The binder covered a largely hydrophobic surface of 1-acyl-sn-glycerol-3-phosphate acyltransferase, formed by helices and neighbouring strands and bordered by charged residues. The structures and outcomes described here were all computed, and none was measured in an experiment.

Target sequence: MYRTRVLDFVIDGAERLGRPGQLVVANHPSLIDVVFLISQIRDGNCVVKQGLFGNPCTRGPVRTAQYIGNDGSMEMLERAADVLREGQCLIVFPEGTRTVPGQPPRFHRGAASIALRGARTVTPVFISVDPPTLTKGRPWYHIPPCRFRVRLHVGADIDPAPFNADAPMPIASRRLNDHLHQLFLRELAAS

Starting binder sequence: QSESEYEIEASTILRVYEKLKNKGEEGRRRVRKILIIALAFAEDDEDGSEKIKKFIKSLLAQL

A model of the two together, with the target as the first chain:
Amino acid sequence: MYRTRVLDFVIDGAERLGRPGQLVVANHPSLIDVVFLISQIRDGNCVVKQGLFGNPCTRGPVRTAQYIGNDGSMEMLERAADVLREGQCLIVFPEGTRTVPGQPPRFHRGAASIALRGARTVTPVFISVDPPTLTKGRPWYHIPPCRFRVRLHVGADIDPAPFNADAPMPIASRRLNDHLHQLFLRELAAS
Amino acid sequence: QSESEYEIEASTILRVYEKLKNKGEEGRRRVRKILIIALAFAEDDEDGSEKIKKFIKSLLAQL
């Protein structure tokens, strides 16, 4: 199909994705950013909404892929931590839904909790769409006739170990989550 | 979901699908995993299009 609109992906730092015990934390502006990010990681695992395990269309496939259902339980956190300890790369989107343009991402503390339990390293990935036409709530008439671009920036690794050494788990988890949240707010505002 | 948004999403997914499915059994394994997660996120989207979900399912059926 030939069209005047073409999607380009630009990723800076892709070579740093897919390392053993790496927790990849990304914002989630669109479906296509999820597809592209996961395609960069040969053997990545992912945390998905628990409802997909009950859905007749998805429950078989997600179980076969061994993805982790996010039901908010301690069992889920330990399962995710075990995946990381076993040397897998695990991808989480702490927002739970697409980032709305002009609004800050909403962060759940689950990613920080998983990191403190099992991650060898935490690697943020900052995803922006230029122009912001694929994000929820944007009418189609704002889509320009030109090419648009999804930009992924692989940020600096964060060592979770000092957070564990400095405080009990509930406090450490809040501190790491706040750190991640501020980092995403700062980086996505600069973009 | 607008028609332009569907077309961009479908073409992006198709490009990844075509690139990987022709890389033998490992490529097919990887693209299957990618399509499953894409469908999962499309199902989770409260404004998600039935068109993109049907498209993803059609690709999964071809594997």

The 63-residue minibinder met the target with its first two helices. Helix 1 lay against target Leu7, Ile32 and Val35, while helix 2 ran from target Arg42 and Asp43, past Tyr67, to Lys49. Each mutant carried two binder substitutions and was compared with the running best from which it was made, initially the starting design.

The first mutant, E26M with D44F, ranked far worse. In helix 2, Met26 removed a like-charge approach to target Asp43 but found no steady contact. Phe44 lay against target Lys49 and Leu52, giving up the aspartate's salt bridge to Lys49, and binder Ile8 left target Phe148. Replacing charges with hydrophobic groups at the polar rim may have been costly.

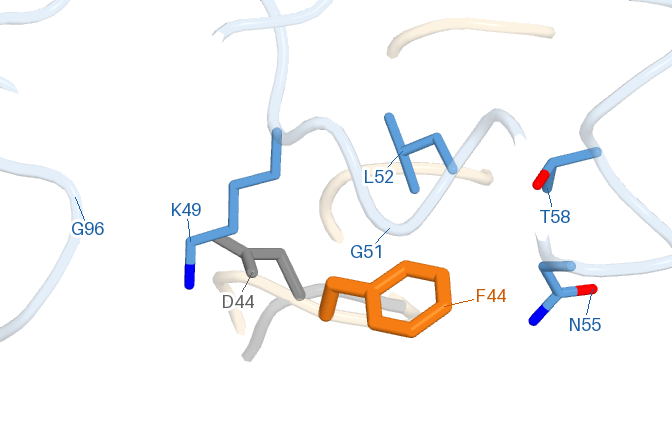
D44F is shown near target Lys49 and Leu52, with the old side chain gray, the new one orange and target residues blue. Dashes in these pictures mark polar contacts in a single prediction; only those that persist from model to model count as bonds in the text.

With R15I and D45I, predicted affinity fell sharply. Arg15 in helix 1 had hydrogen-bonded to the backbone of target Leu7, whereas Ile15 rested on target Tyr2. In the loop after helix 2, Ile45 still touched target Arg98 but could not keep the salt bridge. Packing apparently did not make up for the polar interactions surrendered.

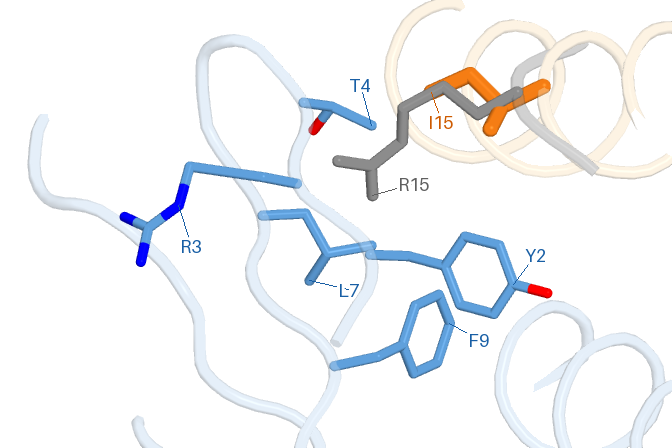
R15I is shown with target Tyr2, Leu7 and Phe9.

R30Y and E43D, both in helix 2, came out behind in the prediction. Arg30 had bonded to the backbone of target Ser39; Tyr30 added bonds to that of target Ile38, Ile41 and Arg42. Asp43 turned a marginal contact into a salt bridge with target Lys49. These gains did not explain the result, although binder Arg15 lost its bond to target Leu7.

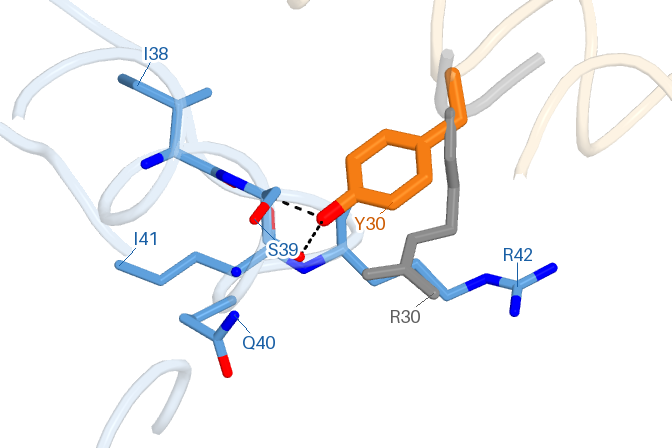
R30Y is shown beside target Ile38, Ser39, Ile41 and Arg42.

E7N with K57A left predicted affinity about the same. Position 7 in helix 1 had no steady contact in either form, and Lys57 in helix 3 had only grazed target Cys57. Binder Arg15 again lost its backbone bond, suggesting that this loss alone was tolerable. The starting design remained the running best.

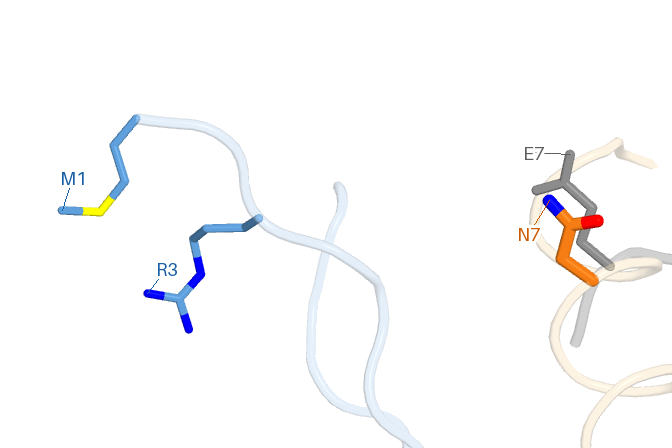
E7N is shown near target Met1 and Arg3.

T12A with E26D was predicted to strengthen binding. In helix 1, Ala12 kept the contact with target Ile32 and exchanged target Phe9 for Phe36, while binder Val16 gained target Phe36 and Ser39. The smaller side chain may have let the helix settle closer. Asp26 formed a salt bridge with target Arg42 in place of the glutamate's unfavourable approach to target Asp43. Either change could have been responsible, and both were carried forward.

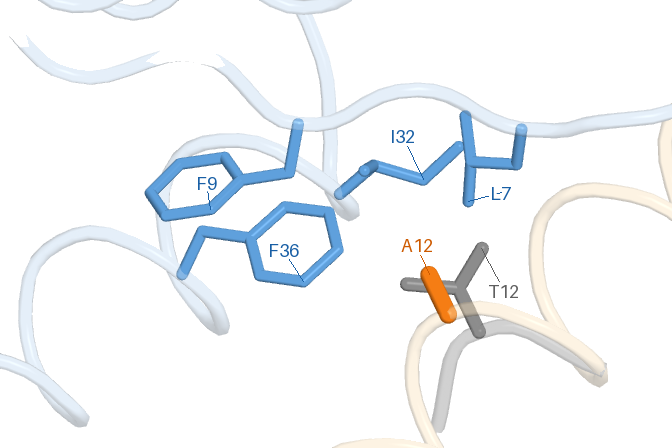
T12A is shown among target Phe9, Ile32 and Phe36.

The mutant adding S11E and A40N ranked better. Glu11 only brushed target Leu7, where serine had made no steady contact. In helix 2, Asn40 kept the alanine's contact with target Leu52, added target Val48 and hydrogen-bonded to the backbone of target Lys49; a small amide is well suited to an exposed strand backbone. Binder Arg15, Lys33 and Ile36 gained packing, while Ile37 and Asp44 lost some. Both substitutions joined the running best.

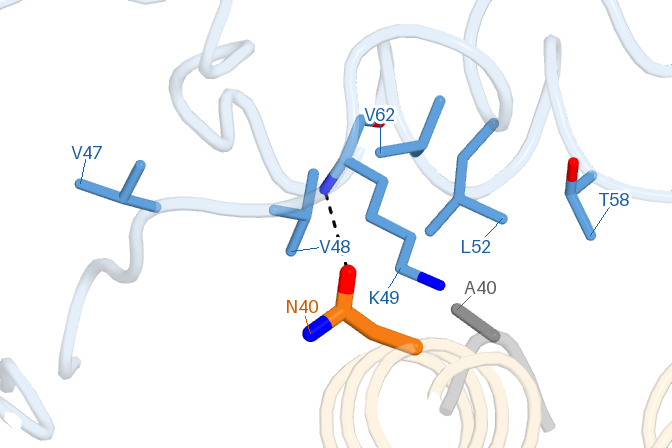
A40N is shown with target Val48, Lys49 and Leu52.

A38D with D44E was predicted to weaken binding. Ala38 had scarcely reached the target, but Asp38 pressed against target Val35. Glu44 preserved the salt bridge to target Lys49 and added packing there. The cost of placing a carboxylate against a hydrophobic residue was a plausible cause, though position 38 was not tested alone.

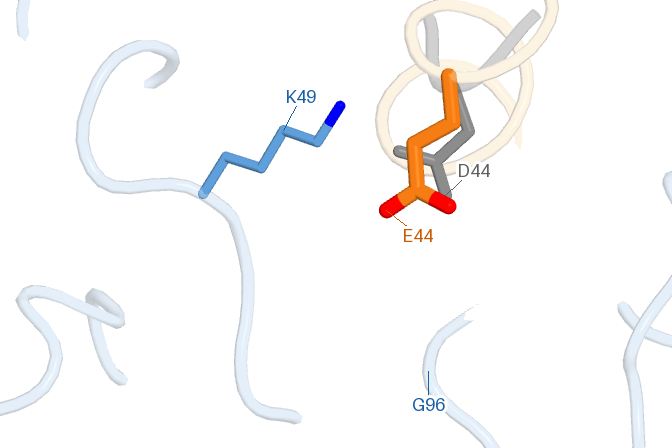
D44E is shown near target Lys49 and Gly96.

Predicted affinity fell with V16A and I36M. Val16 had contacted target Val35, Phe36 and Ser39, whereas alanine hardly reached Val35. Met36 gained target Cys57 but lost the isoleucine's contacts with target Pro61 and Val62, and binder Lys33 lost its backbone bond to target Tyr67. The original branched side chains probably filled these patches better.

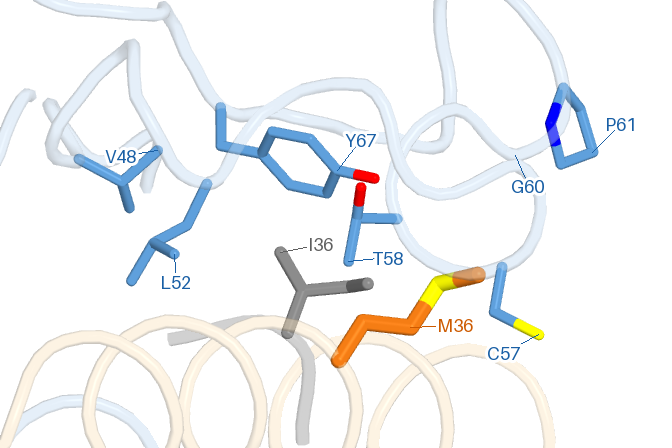
I36M is shown among target Cys57, Thr58, Pro61 and Tyr67.

A12I with I37F ranked worse. Ile12 added target Leu7 to the alanine's contacts, and Phe37 left target Tyr67 while reaching target Val34, Ile38, Ile91 and Phe93. However, binder Arg15 lost its hold on target Leu7, and binder Glu7 lost the salt bridge to target Arg5 present in the running best. The extra bulk may have displaced helix 1.

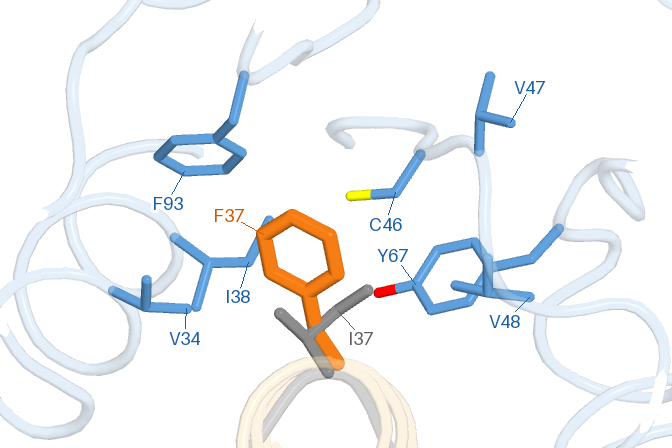
I37F is shown with target Val34, Ile38, Cys46, Tyr67 and Phe93.

V16Y and N40D together were predicted to diminish binding. Asp40 retained the asparagine's contacts and added a salt bridge and a backbone hydrogen bond with target Lys49. Tyr16, however, lacked the valine's contact with target Phe36, which binder Ala12 also lost. A poorer fit of helix 1 may have outweighed the new charge pair.

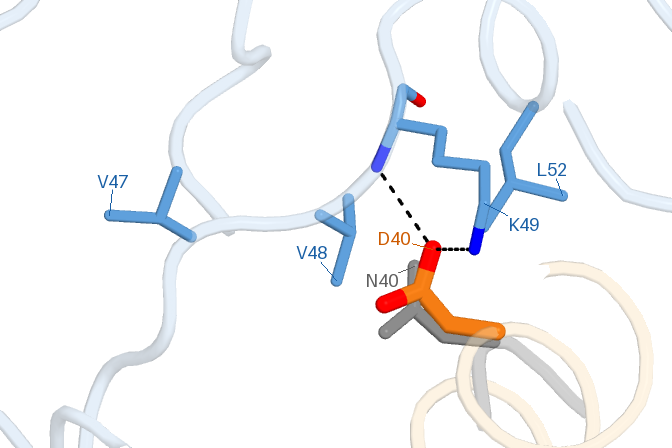
N40D is shown beside target Val48, Lys49 and Leu52.

The combination of V16I and F41L came out behind in the prediction. Although Ile16 was only one carbon larger than valine, binder positions 16 and 12 again lost target Phe36. In helix 2, Leu41 kept target Val34 but traded target Phe93 for Leu31, removing a contact between aromatic side chains.

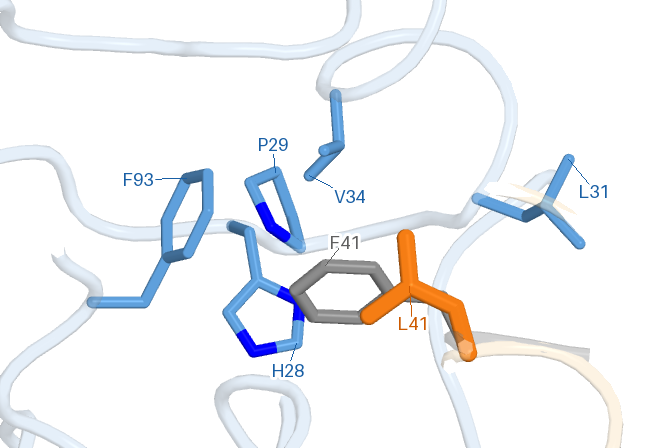
F41L is shown with target Leu31, Val34 and Phe93.

I8M with A42T ranked level with the running best and was not carried forward. Met8 kept target Arg5, Leu7 and Phe148 while losing Ile32, and Thr42, like alanine, only skimmed target Leu31. Both positions seemed to tolerate modest change.

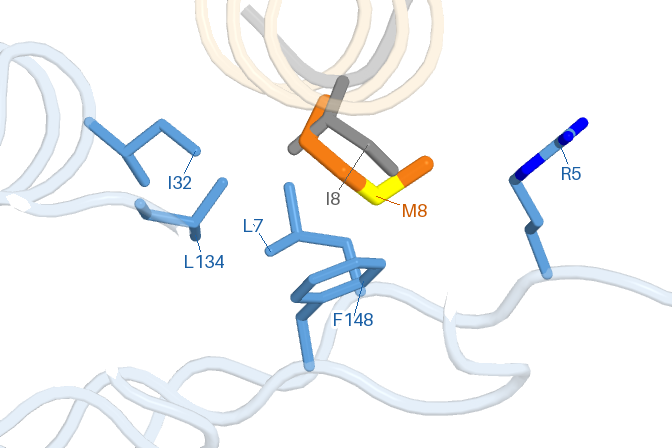
I8M is shown among target Arg5, Leu7, Ile32 and Phe148.

When R29H accompanied F41L, predicted affinity fell. His29 lay against target Thr64, escaping the arginine's repulsion from target Arg42 but forfeiting its salt bridge to target Asp43. Leu41 again lost target Phe93. The two leucine mutants were consistent with a preference for phenylalanine here, although neither isolated it.

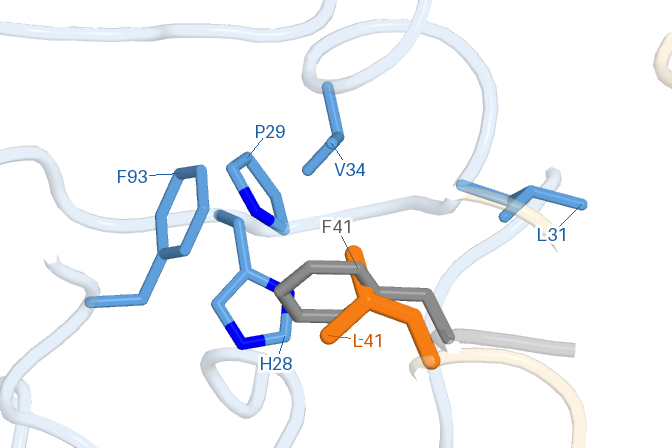
F41L is shown near target His28, Val34 and Phe93.

E9D with K33V was predicted to weaken binding greatly. Asp9 kept the glutamate's contacts with target Leu31 and Ile32. Lys33, central in helix 2, had bonded to the backbone of target Gly44, made a backbone bond to target Tyr67 and lain against target Ala65 and Tyr67. Val33 retained only the Tyr67 packing, and binder Ile36 lost that residue. Losing the lysine's reach and amino group was the likelier cause.

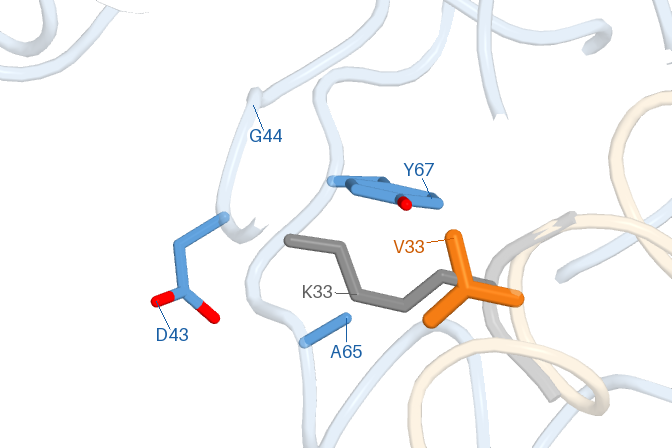
K33V is shown with target Gly44, Ala65 and Tyr67.

D44Q and K57R made no appreciable difference to predicted binding and were not kept. Gln44 replaced the salt bridge to target Lys49 with simple packing, and position 57 had no steady contact before or after. Binder Ile37 gained packing, while binder Lys33 lost target Ala65 and Tyr67 but kept Gly44. The Lys49 salt bridge thus appeared dispensable in this background.

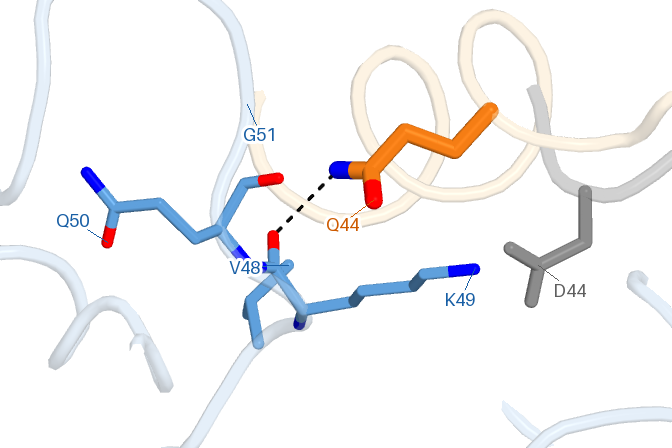
D44Q is shown beside target Lys49, Gln50 and Gly51.

The mutant carrying I34Y and E43D ranked worse. Ile34 had fitted against target Val35, Ile38 and Ser39; Tyr34 kept only Val35, and binder Arg30 lost its bond to target Ser39. Asp43 gained a backbone hydrogen bond with target Lys49, which glutamate had only grazed. The ring may have been too bulky, but E43D, shared with an earlier mutant that ranked worse, could also have contributed.

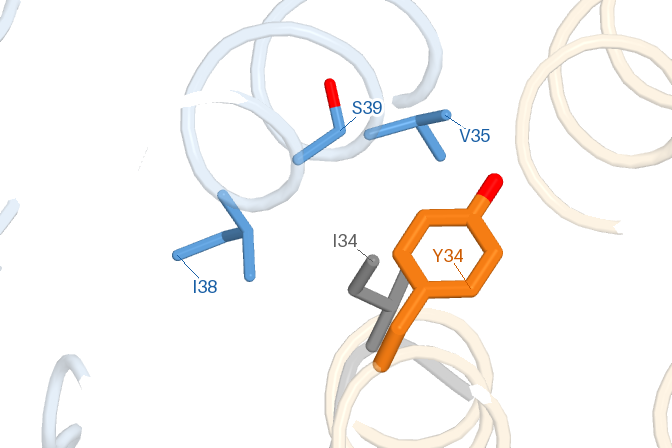
I34Y is shown against target Val35, Ile38 and Ser39.

E9S with N40F was predicted to diminish binding. Ser9 nearly lost the glutamate's contacts with target Leu31 and Ile32. Phe40 extended its packing to target Phe53 and Val62 but lacked the asparagine's bond to the backbone of target Lys49. The broader hydrophobic contact apparently did not compensate for these losses.

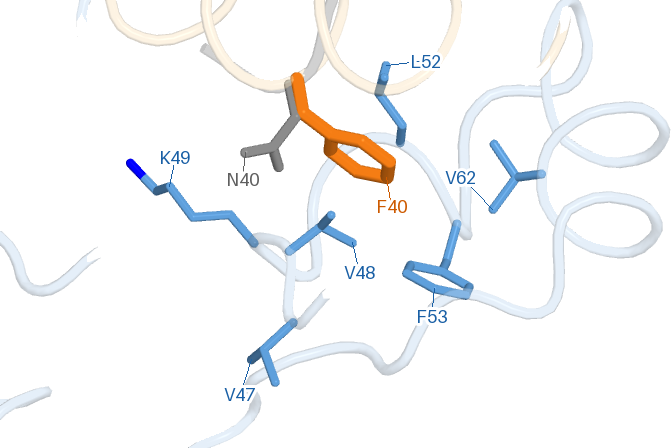
N40F is shown among target Val48, Lys49, Leu52, Phe53 and Val62.

The best design overall carried S11E, T12A, E26D and A40N. It ranked far better than the start, and its interface was predicted with confidence.

Final binder sequence: QSESEYEIEAEAILRVYEKLKNKGEDGRRRVRKILIIALNFAEDDEDGSEKIKKFIKSLLAQL

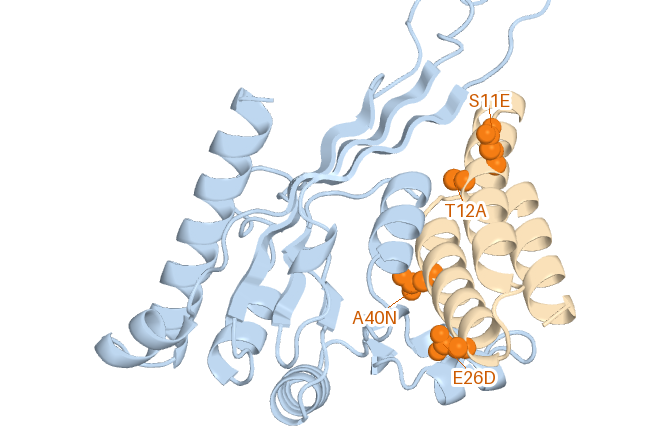
The final complex is shown with the target pale blue, the binder pale orange and side chains that differ from the start as orange spheres.

Against this target, the predictions favoured a closely fitted hydrophobic centre with hydrogen bonds to the target backbone, although paired substitutions left each position's role an inference. On binder helix 1, this meant a hydrophobic residue at 8, enough length at 9 to reach target Leu31 and Ile32, and compact Ala12 and Val16 against target Phe36. On helix 2, it meant isoleucines at 34, 36 and 37 and an aromatic ring at 41 facing target Phe93. Binder Arg15, Arg30, Lys33 and Asn40 supplied donors for the backbone of target Leu7, Ser39, Gly44 and Lys49, respectively, while binder Asp26 and Arg29 complemented target Arg42 and Asp43.

The predictions disfavoured mutants that resized binder Val16, placed aromatic rings at 30, 34, 37, 40 or 44, set a charge against target Val35, or replaced binder Arg15 or Lys33 with a branched hydrophobic residue. Additional contacts alone did not reliably raise predicted affinity.